A tyrosine, able both to pack and to hydrogen-bond, sits between a nonpolar stretch and a pair of glutamates on the surface of this target, the RNase III domain of Ribonuclease 3 from Wigglesworthia glossinidia brevipalpis.

Target sequence: FNKLQKKMGYLFHNNIILKQALTHRSFSSKNNERLEFLGDSILNYIISDALYNNFTNIPEGKLSQMRSYLVRGNTLAEIAREFCLGDYLILGIGEVKTGGKNRDSILSNAMEAIIGGIFLDSN

The starting design, an 85-residue minibinder: SFTAALKRYQKVENKRPMTKANKYIINKSINSGIRMAGREFLRTGDPDVEEFIFKLFLLKAGLNDGTVEDAQREAEAFMAEVRAQ

Predicted structure:
Amino acid sequence: FNKLQKKMGYLFHNNIILKQALTHRSFSSKNNERLEFLGDSILNYIISDALYNNFTNIPEGKLSQMRSYLVRGNTLAEIAREFCLGDYLILGIGEVKTGGKNRDSILSNAMEAIIGGIFLDSN
Amino acid sequence: SFTAALKRYQKVENKRPMTKANKYIINKSINSGIRMAGREFLRTGDPDVEEFIFKLFLLKAGLNDGTVEDAQREAEAFMAEVRAQ
Repeated sequence: FNKLQKKMGYLFHNNIILKQALTHRSFSSKNNERLEFLGDSILNYIISDALYNNFTNIPEGKLSQMRSYLVRGNTLAEIAREFCLGDYLILGIGEVKTGGKNRDSILSNAMEAIIGGIFLDSN
Repeated sequence: SFTAALKRYQKVENKRPMTKANKYIINKSINSGIRMAGREFLRTGDPDVEEFIFKLFLLKAGLNDGTVEDAQREAEAFMAEVRAQ
């Protein structure tokens, strides 16, 4: 996990949180889905705040389009691939066999879960 | 001075460890979005995509205490690189 944390620019105080963020539901009932839920809210808040403060004359519909582009699955999956995140995912054997470590949805969900995990760990 | 007080306030806000760590990931999202939009512009030539790219550079500058002039310079350099492909 040390190489991944260096690429992300964050060292977890509680590595259990990072391990849970990397755990897909195919492997365990104790998985990343709740962290993803939290991370989705945090990511959307930070992007919304930046958009609102930087574009005072742009209507809400356009702000929502820009936010959606920045937080969508293929954007997050590209970041995950820069971190080589697929090599650290904890997947059930069926997901491994179907190439789950390279699937955009699994990578993007794990990125959101990491954002949620950083929020909890950094408090 | 008033300007100095504003910078101290902004500096205090930016010291939250949670905000700094996730801000790093957010900046990567913006940079990824810029590259993806550049590929879309190369494929389509759509001026709305070019405008969107300029907005992404403005957003990047705002998050990183840059100026509008910095954003414009970087956006123009990026678009020149895209058009040269």

Every complex described here is modeled, and every outcome is a prediction drawn from those models, not a measurement. Each variant is compared with the parent sequence, meaning the best design so far.

The binder's Lys55, in helix 3, lies against target Phe55, Ile58 and Met66. How should the K55E variant rank against the parent sequence? Above it in predicted binding, so K55E is carried forward. Glu55 still touches target Phe55 and forms a salt bridge with Lys62, while binder Arg8, Tyr9 and Gln10 gain contacts nearby. The likely benefit is the removal of a positive charge from beside the target's lysine.

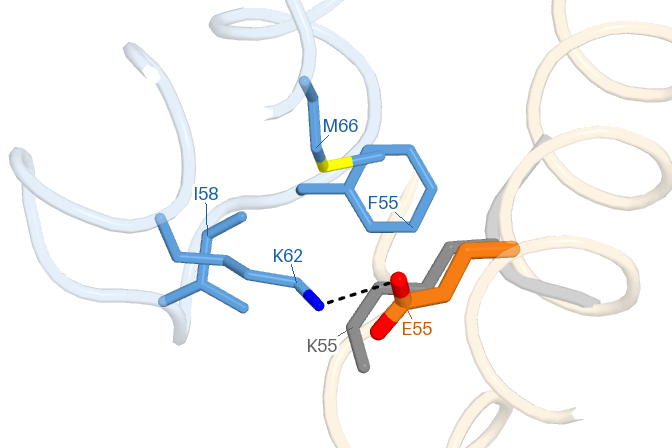
K55E with target Phe55, Ile58, Lys62 and Met66, showing the old side chain in gray, the new one in orange and target residues in blue. Dashes in these pictures mark polar contacts in a single prediction; the discussion ignores those that don't recur across predictions.

Binder Arg8 rests on target Ile58, and Gln10 hydrogen-bonds to the target's Thr56 and Asn54 backbone. Is R8K with Q10M an upgrade? No, it is a large predicted downgrade. The variant cannot be placed reliably on the target. Methionine lacks glutamine's amide and lysine is shorter than arginine, so either mutation might unsettle this edge of the interface.

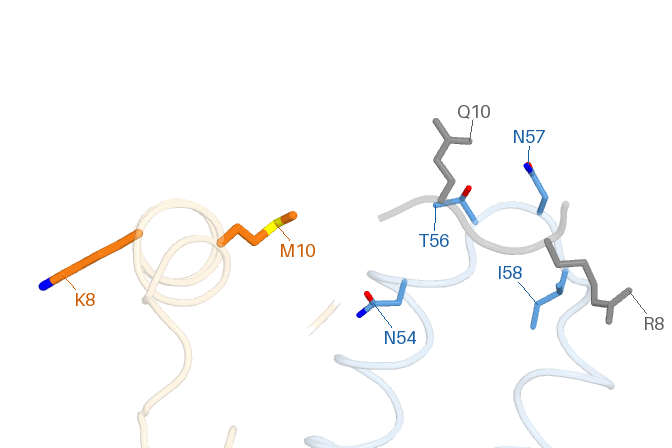
R8K and Q10M laid onto the parent's pose, with target Asn54, Thr56, Asn57 and Ile58.

Arg39, in the binder's helix 2, forms a salt bridge with target Glu78. Would you expect R39H to loosen the binder's hold? No, the predicted hold is about the same, and the parent sequence stays. His39 makes no lasting target contact. The bridge may be dispensable because binder Arg35 also pairs with Glu78.

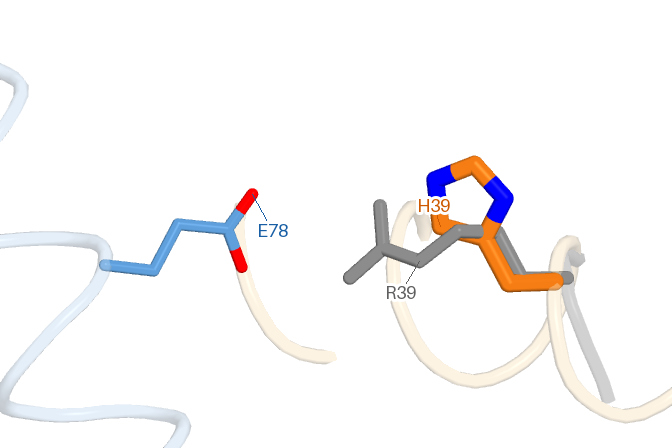
R39H with target Glu78.

Binder Arg35 pairs with target Glu78 and Glu82, while Leu63 touches target Ala50. Is R35N with L63Y harmful or helpful? Harmful, by prediction. Tyr63 keeps the Ala50 contact, but Asn35 has no steady partner. Losing the charge that complements this acidic patch is the likelier cause, although neither mutation is tested alone.

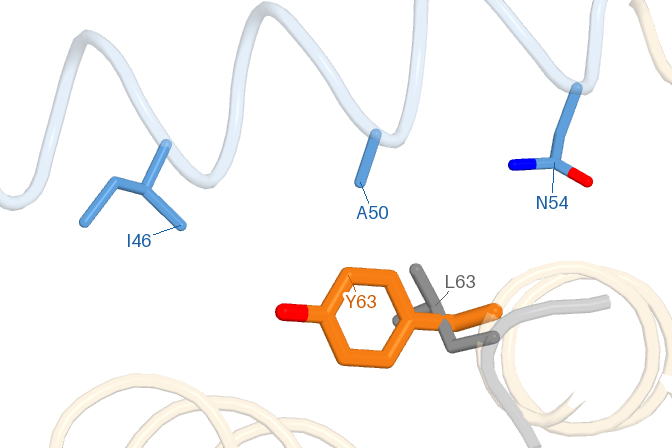
L63Y with target Ile46, Ala50 and Asn54.

The binder's Phe52 sits against target Met66 and Tyr69, the tyrosine introduced above, and its Arg8 against target Ile58. Is predicted binding diminished by R8F with F52Y? Yes, greatly. No dependable binding arrangement emerges. An added hydroxyl may be costly to bury at position 52, but the loss of Arg8 could equally be responsible.

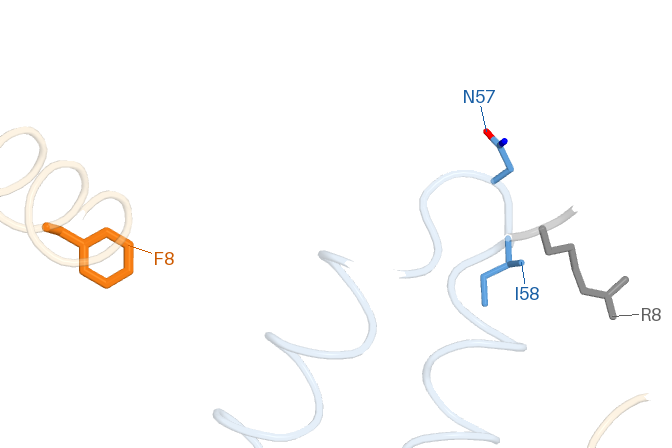
R8F laid onto the parent's pose, with target Asn57 and Ile58.

Binder Asn14 grazes target Asn53, and Met36 covers target Tyr69, Asn74 and Thr75. Where should N14R with M36R rank? About level with the parent sequence in predicted binding, so neither is kept. Arg14 gains a salt bridge to target Asp49, and Arg36 hydrogen-bonds to the target's Thr75 and Tyr69 backbone. However, Arg36 also approaches target Arg72, and that repulsion may offset the gains.

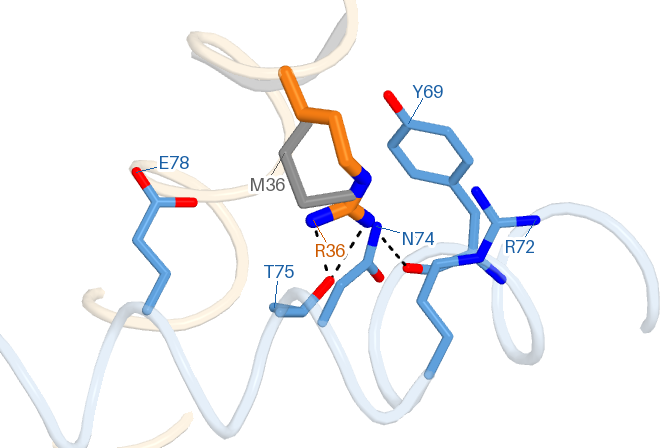
M36R with target Tyr69, Arg72, Asn74, Thr75 and Glu78.

Binder Ala37 touches target Tyr69 and hydrogen-bonds to it through the backbone, while Leu59 nestles among target Ala50, Leu51, Asn54 and Phe55. Is A37I with L59W an upgrade? No, the prediction is a steep downgrade, with no trustworthy pose. Tryptophan may be too bulky for the leucine's niche, and beta-branched isoleucine suits a helix less well than alanine.

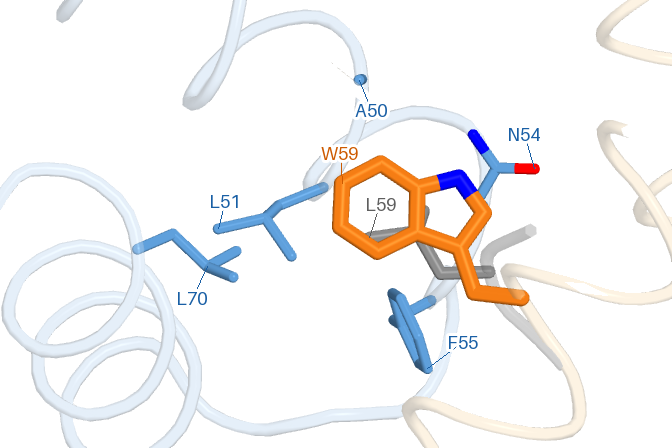
L59W with target Ala50, Leu51, Asn54, Phe55 and Leu70.

Binder Gly33 only brushes target Tyr69 and Leu70, and Arg8 leans on target Ile58. Would you expect R8V with G33L to loosen the hold? Yes, the computed hold loosens sharply, and the binder's placement becomes uncertain. Glycine may let helix 2 approach more closely than leucine allows, though that effect cannot be separated from replacing Arg8.

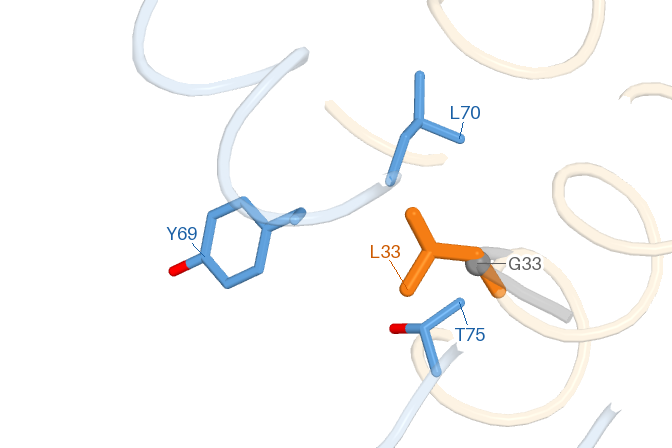
G33L with target Tyr69, Leu70 and Thr75.

The binder's Ser32 hydrogen-bonds to target Glu78, away from where its Arg8 meets target Ile58. Is R8E with S32N harmful or helpful? The models suggest it is harmful. Glu8 has no stable contact, Asn32 only skims target Thr75 and Glu78, and binder Tyr9 and Gln10 lose contacts around target Asn54. Every variant replacing Arg8 has fared worse, suggesting that it steadies this segment, but each also carries another mutation.

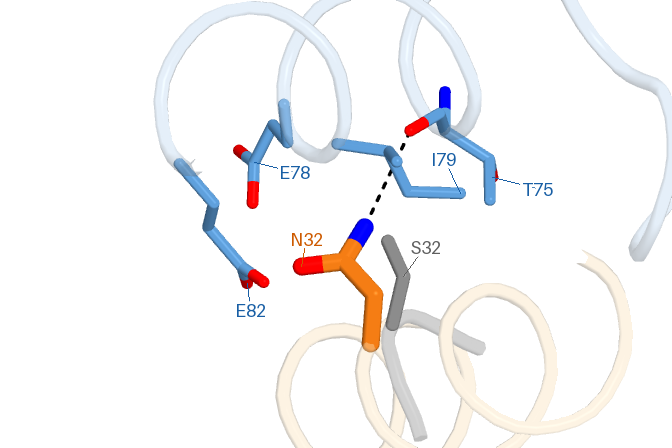
S32N with target Thr75, Glu78, Ile79 and Glu82.

Binder Ala37 contacts target Tyr69, and Glu55 engages target Phe55 and Lys62. Is predicted binding diminished by A37L with E55D? No, it is essentially undiminished, though neither mutation is adopted. Leu37 preserves the alanine's contacts, while Asp55 touches target Phe55 and Met66 without the salt bridge. Avoiding a positive charge at position 55 may therefore matter more than the bridge itself. The tolerance of Leu37 also casts more suspicion on L59W in the earlier pair.

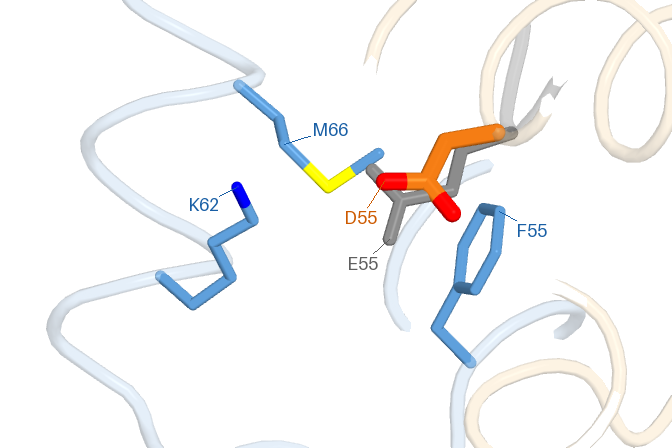
E55D with target Phe55, Lys62 and Met66.

Glu13, in a binder loop, has no regular partner on the target. How should E13Q rank? Level with the parent sequence, by prediction, and it is set aside. Gln13 finds no partner either, so charge here probably matters little.

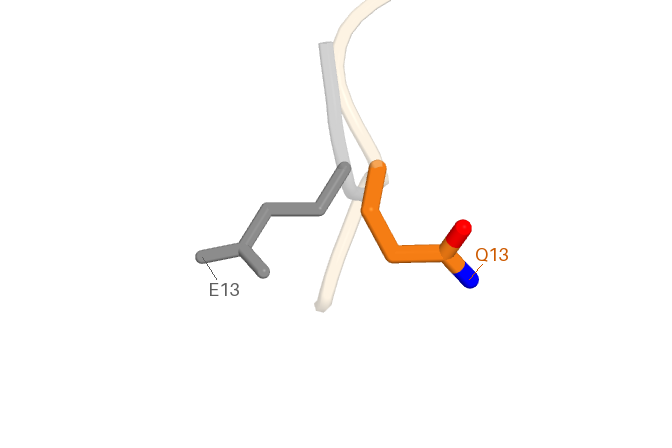
E13Q, with no target residue near enough to be drawn.

Binder Gly33 lies just within reach of target Tyr69 and Leu70, and Glu55 pairs with target Lys62. Is G33L with E55M an upgrade? No, it is a predicted downgrade. Leu33 now presses on Tyr69 and Leu70, but binder Met36, Ala37 and Leu56 lose interactions with those same target residues. Met55 packs against target Phe55, Lys62 and Met66 with no charge pairing. Leucine may act as a wedge, consistent with the other G33L variant, although the lost acid could contribute.

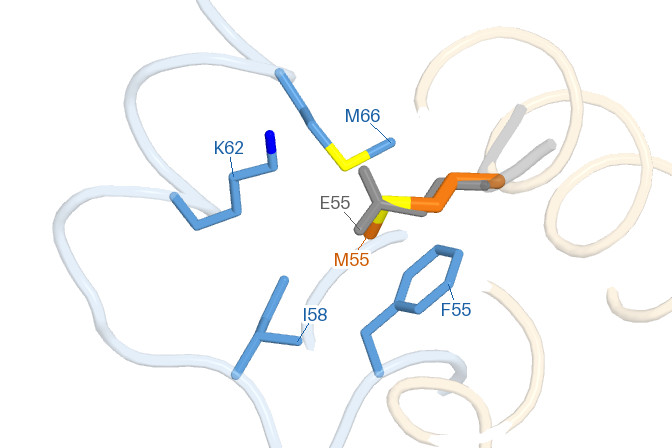
E55M with target Phe55, Ile58, Lys62 and Met66.

Binder Asn22 rests on target Ile46, and Ser32 offers its hydroxyl to target Glu78. Would you expect N22E with S32A to loosen the hold? No, it is predicted to tighten, and both mutations enter the parent sequence. Glu22 stays on Ile46, and Ala32 fits against target Glu78 and Ile79. Binder Tyr24 also gains a hydrogen bond to the backbone of target Met8. Alanine's nonpolar surface and preference for helices may outweigh the lost serine bond, but the credit belongs to the pair.

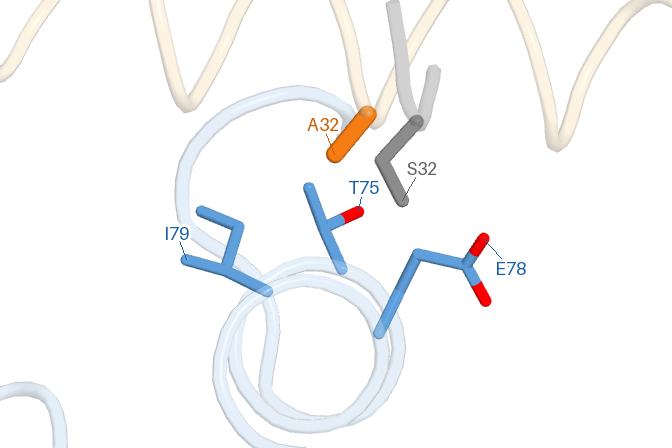
S32A with target Thr75, Glu78 and Ile79.

Binder Asn14 now hydrogen-bonds to target Asp49 and touches Asn53, while Glu55 meets target Phe55, Met66 and Lys62. Is N14R with E55D harmful or helpful? Neither, according to the prediction, so the parent sequence stands. Arg14 makes a salt bridge with Asp49 as Asp55 gives up the one with Lys62. These changes may cancel, or both may be minor, as their earlier appearances suggest.

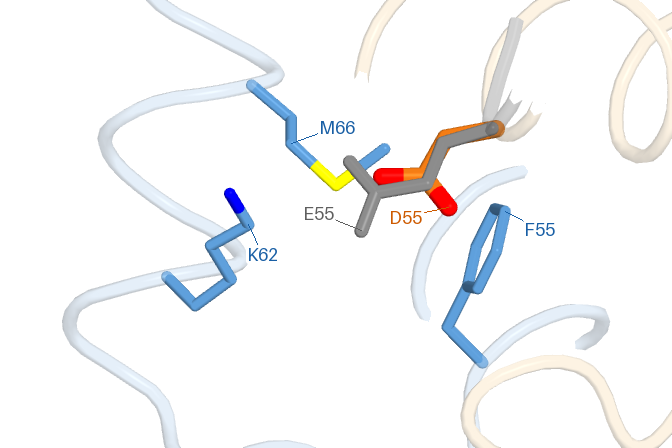
E55D with target Phe55, Lys62 and Met66.

Binder Tyr24 lies over target Met8 and Gly9 and bonds to the Met8 backbone, while Asn14 contacts target Asp49 and Asn53. Is predicted binding diminished by N14L with Y24Q? Yes, severely. Gln24 scarcely reaches the tyrosine's partners, and Leu14 retains only target Asn53. Since position 14 has tolerated arginine, the missing aromatic ring is the stronger suspect, though leucine also forfeits the polar link to Asp49.

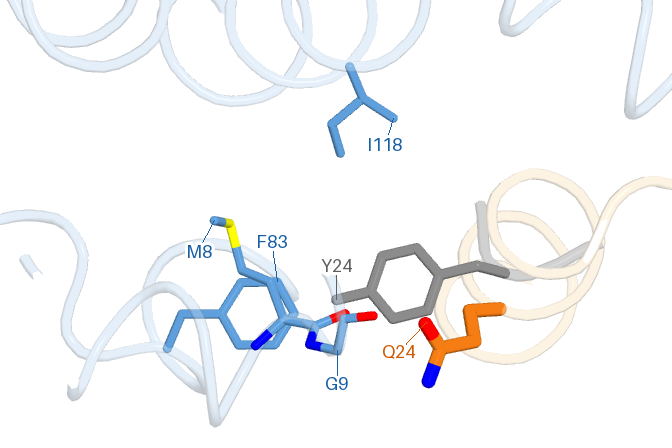
Y24Q with target Met8, Gly9, Phe83 and Ile118.

Ile26, in the binder's helix 2, packs against target Ile46 and Ile47. Where should I26A rank? Above the parent sequence in predicted binding, and it is carried forward. Ala26 makes only glancing contact with those isoleucines, while binder Met18 comes to rest on Ile46. The contacts alone do not explain the gain; alanine may relieve crowding or stabilize the helix.

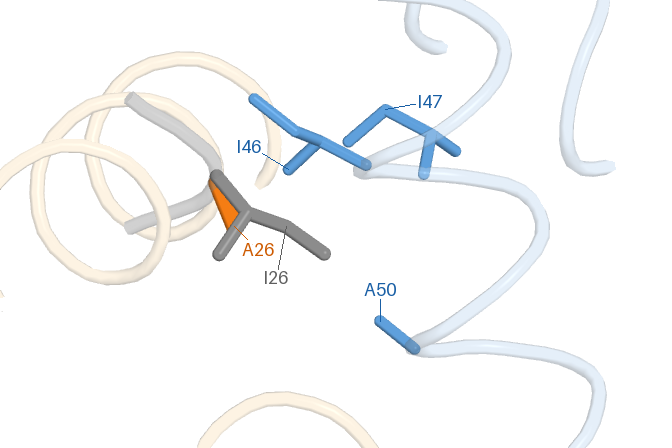
I26A with target Ile46, Ile47 and Ala50.

Binder Met36 now spans target Tyr69, Asn74, Thr75 and Glu78. Is M36R alone an upgrade? No, the prediction is more of a sidegrade, and methionine stays. Arg36 keeps that packing and adds hydrogen bonds to Asn74 and Thr75, but again sits near target Arg72. Like-charge repulsion plausibly cancels the benefit.

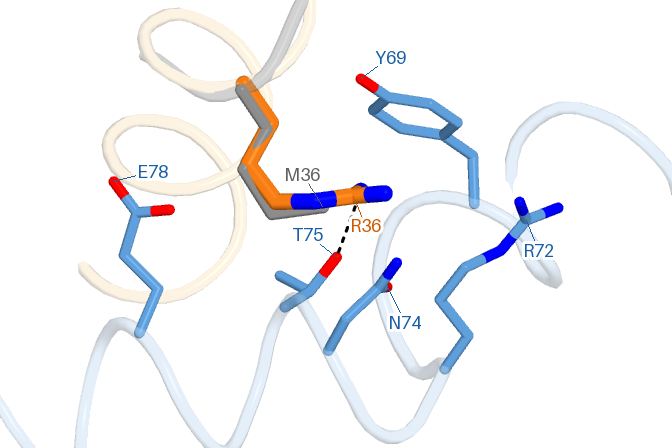
M36R with target Tyr69, Arg72, Asn74, Thr75 and Glu78.

Binder Lys15 has no steady target contact, whereas Lys28 lies across target Ile79 and Phe83 and forms a salt bridge with Glu82. Would you expect K15A with K28L to loosen the hold? No, the modeled hold tightens, and both mutations are kept. Leu28 retains the nonpolar contacts, Ala15 settles on target Asn53, and binder Gln10 gains backbone hydrogen bonds with target Thr56. Leucine may suit the greasy patch better than lysine, and alanine may let the loop sit closer, but their shares are unresolved.

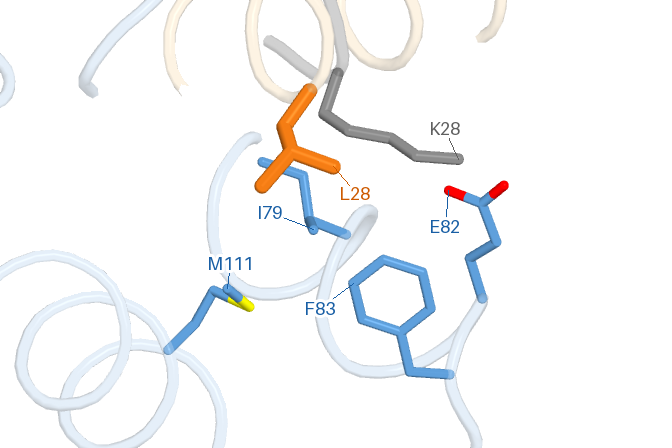
K28L with target Ile79, Glu82, Phe83 and Met111.

Binder Arg16 hydrogen-bonds to target Tyr45 and pairs with Asp49, while Ser29 bonds to the backbone of target Leu70. Is R16K with S29F harmful or helpful? Neither, in the models, and the pair is not retained. Phe29 reaches target Leu43, Thr75, Leu76, Ile79 and Ile115, but Lys16 disengages, and binder Ile25 and Ala32 lose some packing. The ring's new contacts may merely repay those losses.

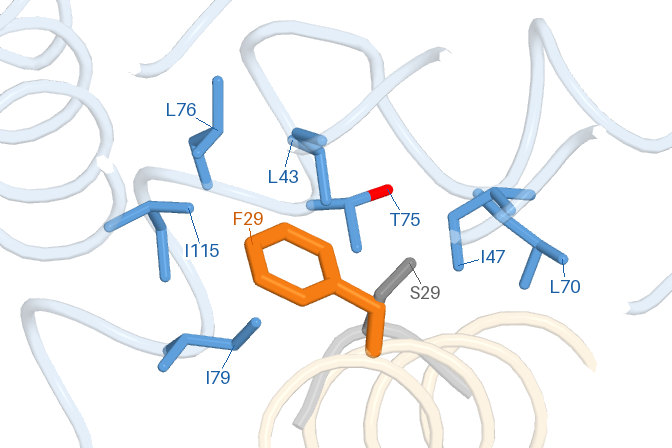
S29F with target Leu43, Ile47, Leu70, Thr75, Leu76, Ile79 and Ile115.

The best design overall carries K15A, N22E, I26A, K28L, S32A and K55E. It is predicted to bind far better than the start, and its interface is modeled with confidence.

Final sequence: SFTAALKRYQKVENARPMTKAEKYIANLSINAGIRMAGREFLRTGDPDVEEFIFELFLLKAGLNDGTVEDAQREAEAFMAEVRAQ

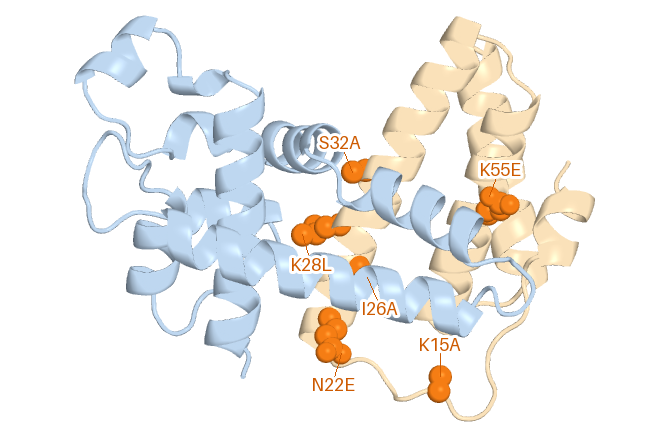
The whole final complex, with the target in pale blue, the binder in pale orange and side chains that differ from the start as orange spheres.

Against this target, the predictions favor a binder whose helix 2 mixes large nonpolar side chains with small ones. Tyr24 lies on target Met8 and Tyr10, Ile25 on target Ile46, Ile115 and Ile118, and Leu28 on target Ile79 and Phe83, with alanine at binder positions 26 and 32 and glycine at 33. From helix 3, Phe52 meets target Met66 and Tyr69, and Leu59 fits between target Ala50 and Phe55.

Around that core, they favor arginine at binder position 35 facing target Glu78 and Glu82, an acid at 55 near target Lys62, and the binder's Arg8 to Gln10 segment running along target Asn54 to Ile58. Extra polar contacts from binder positions 14 and 36 bring no clear gain. Single mutations argue against lysine at 55 and isoleucine at 26. Paired mutations argue, less certainly, against adding bulk at 33 or 59 and against giving up the binder's Arg8, Tyr24 or Arg35.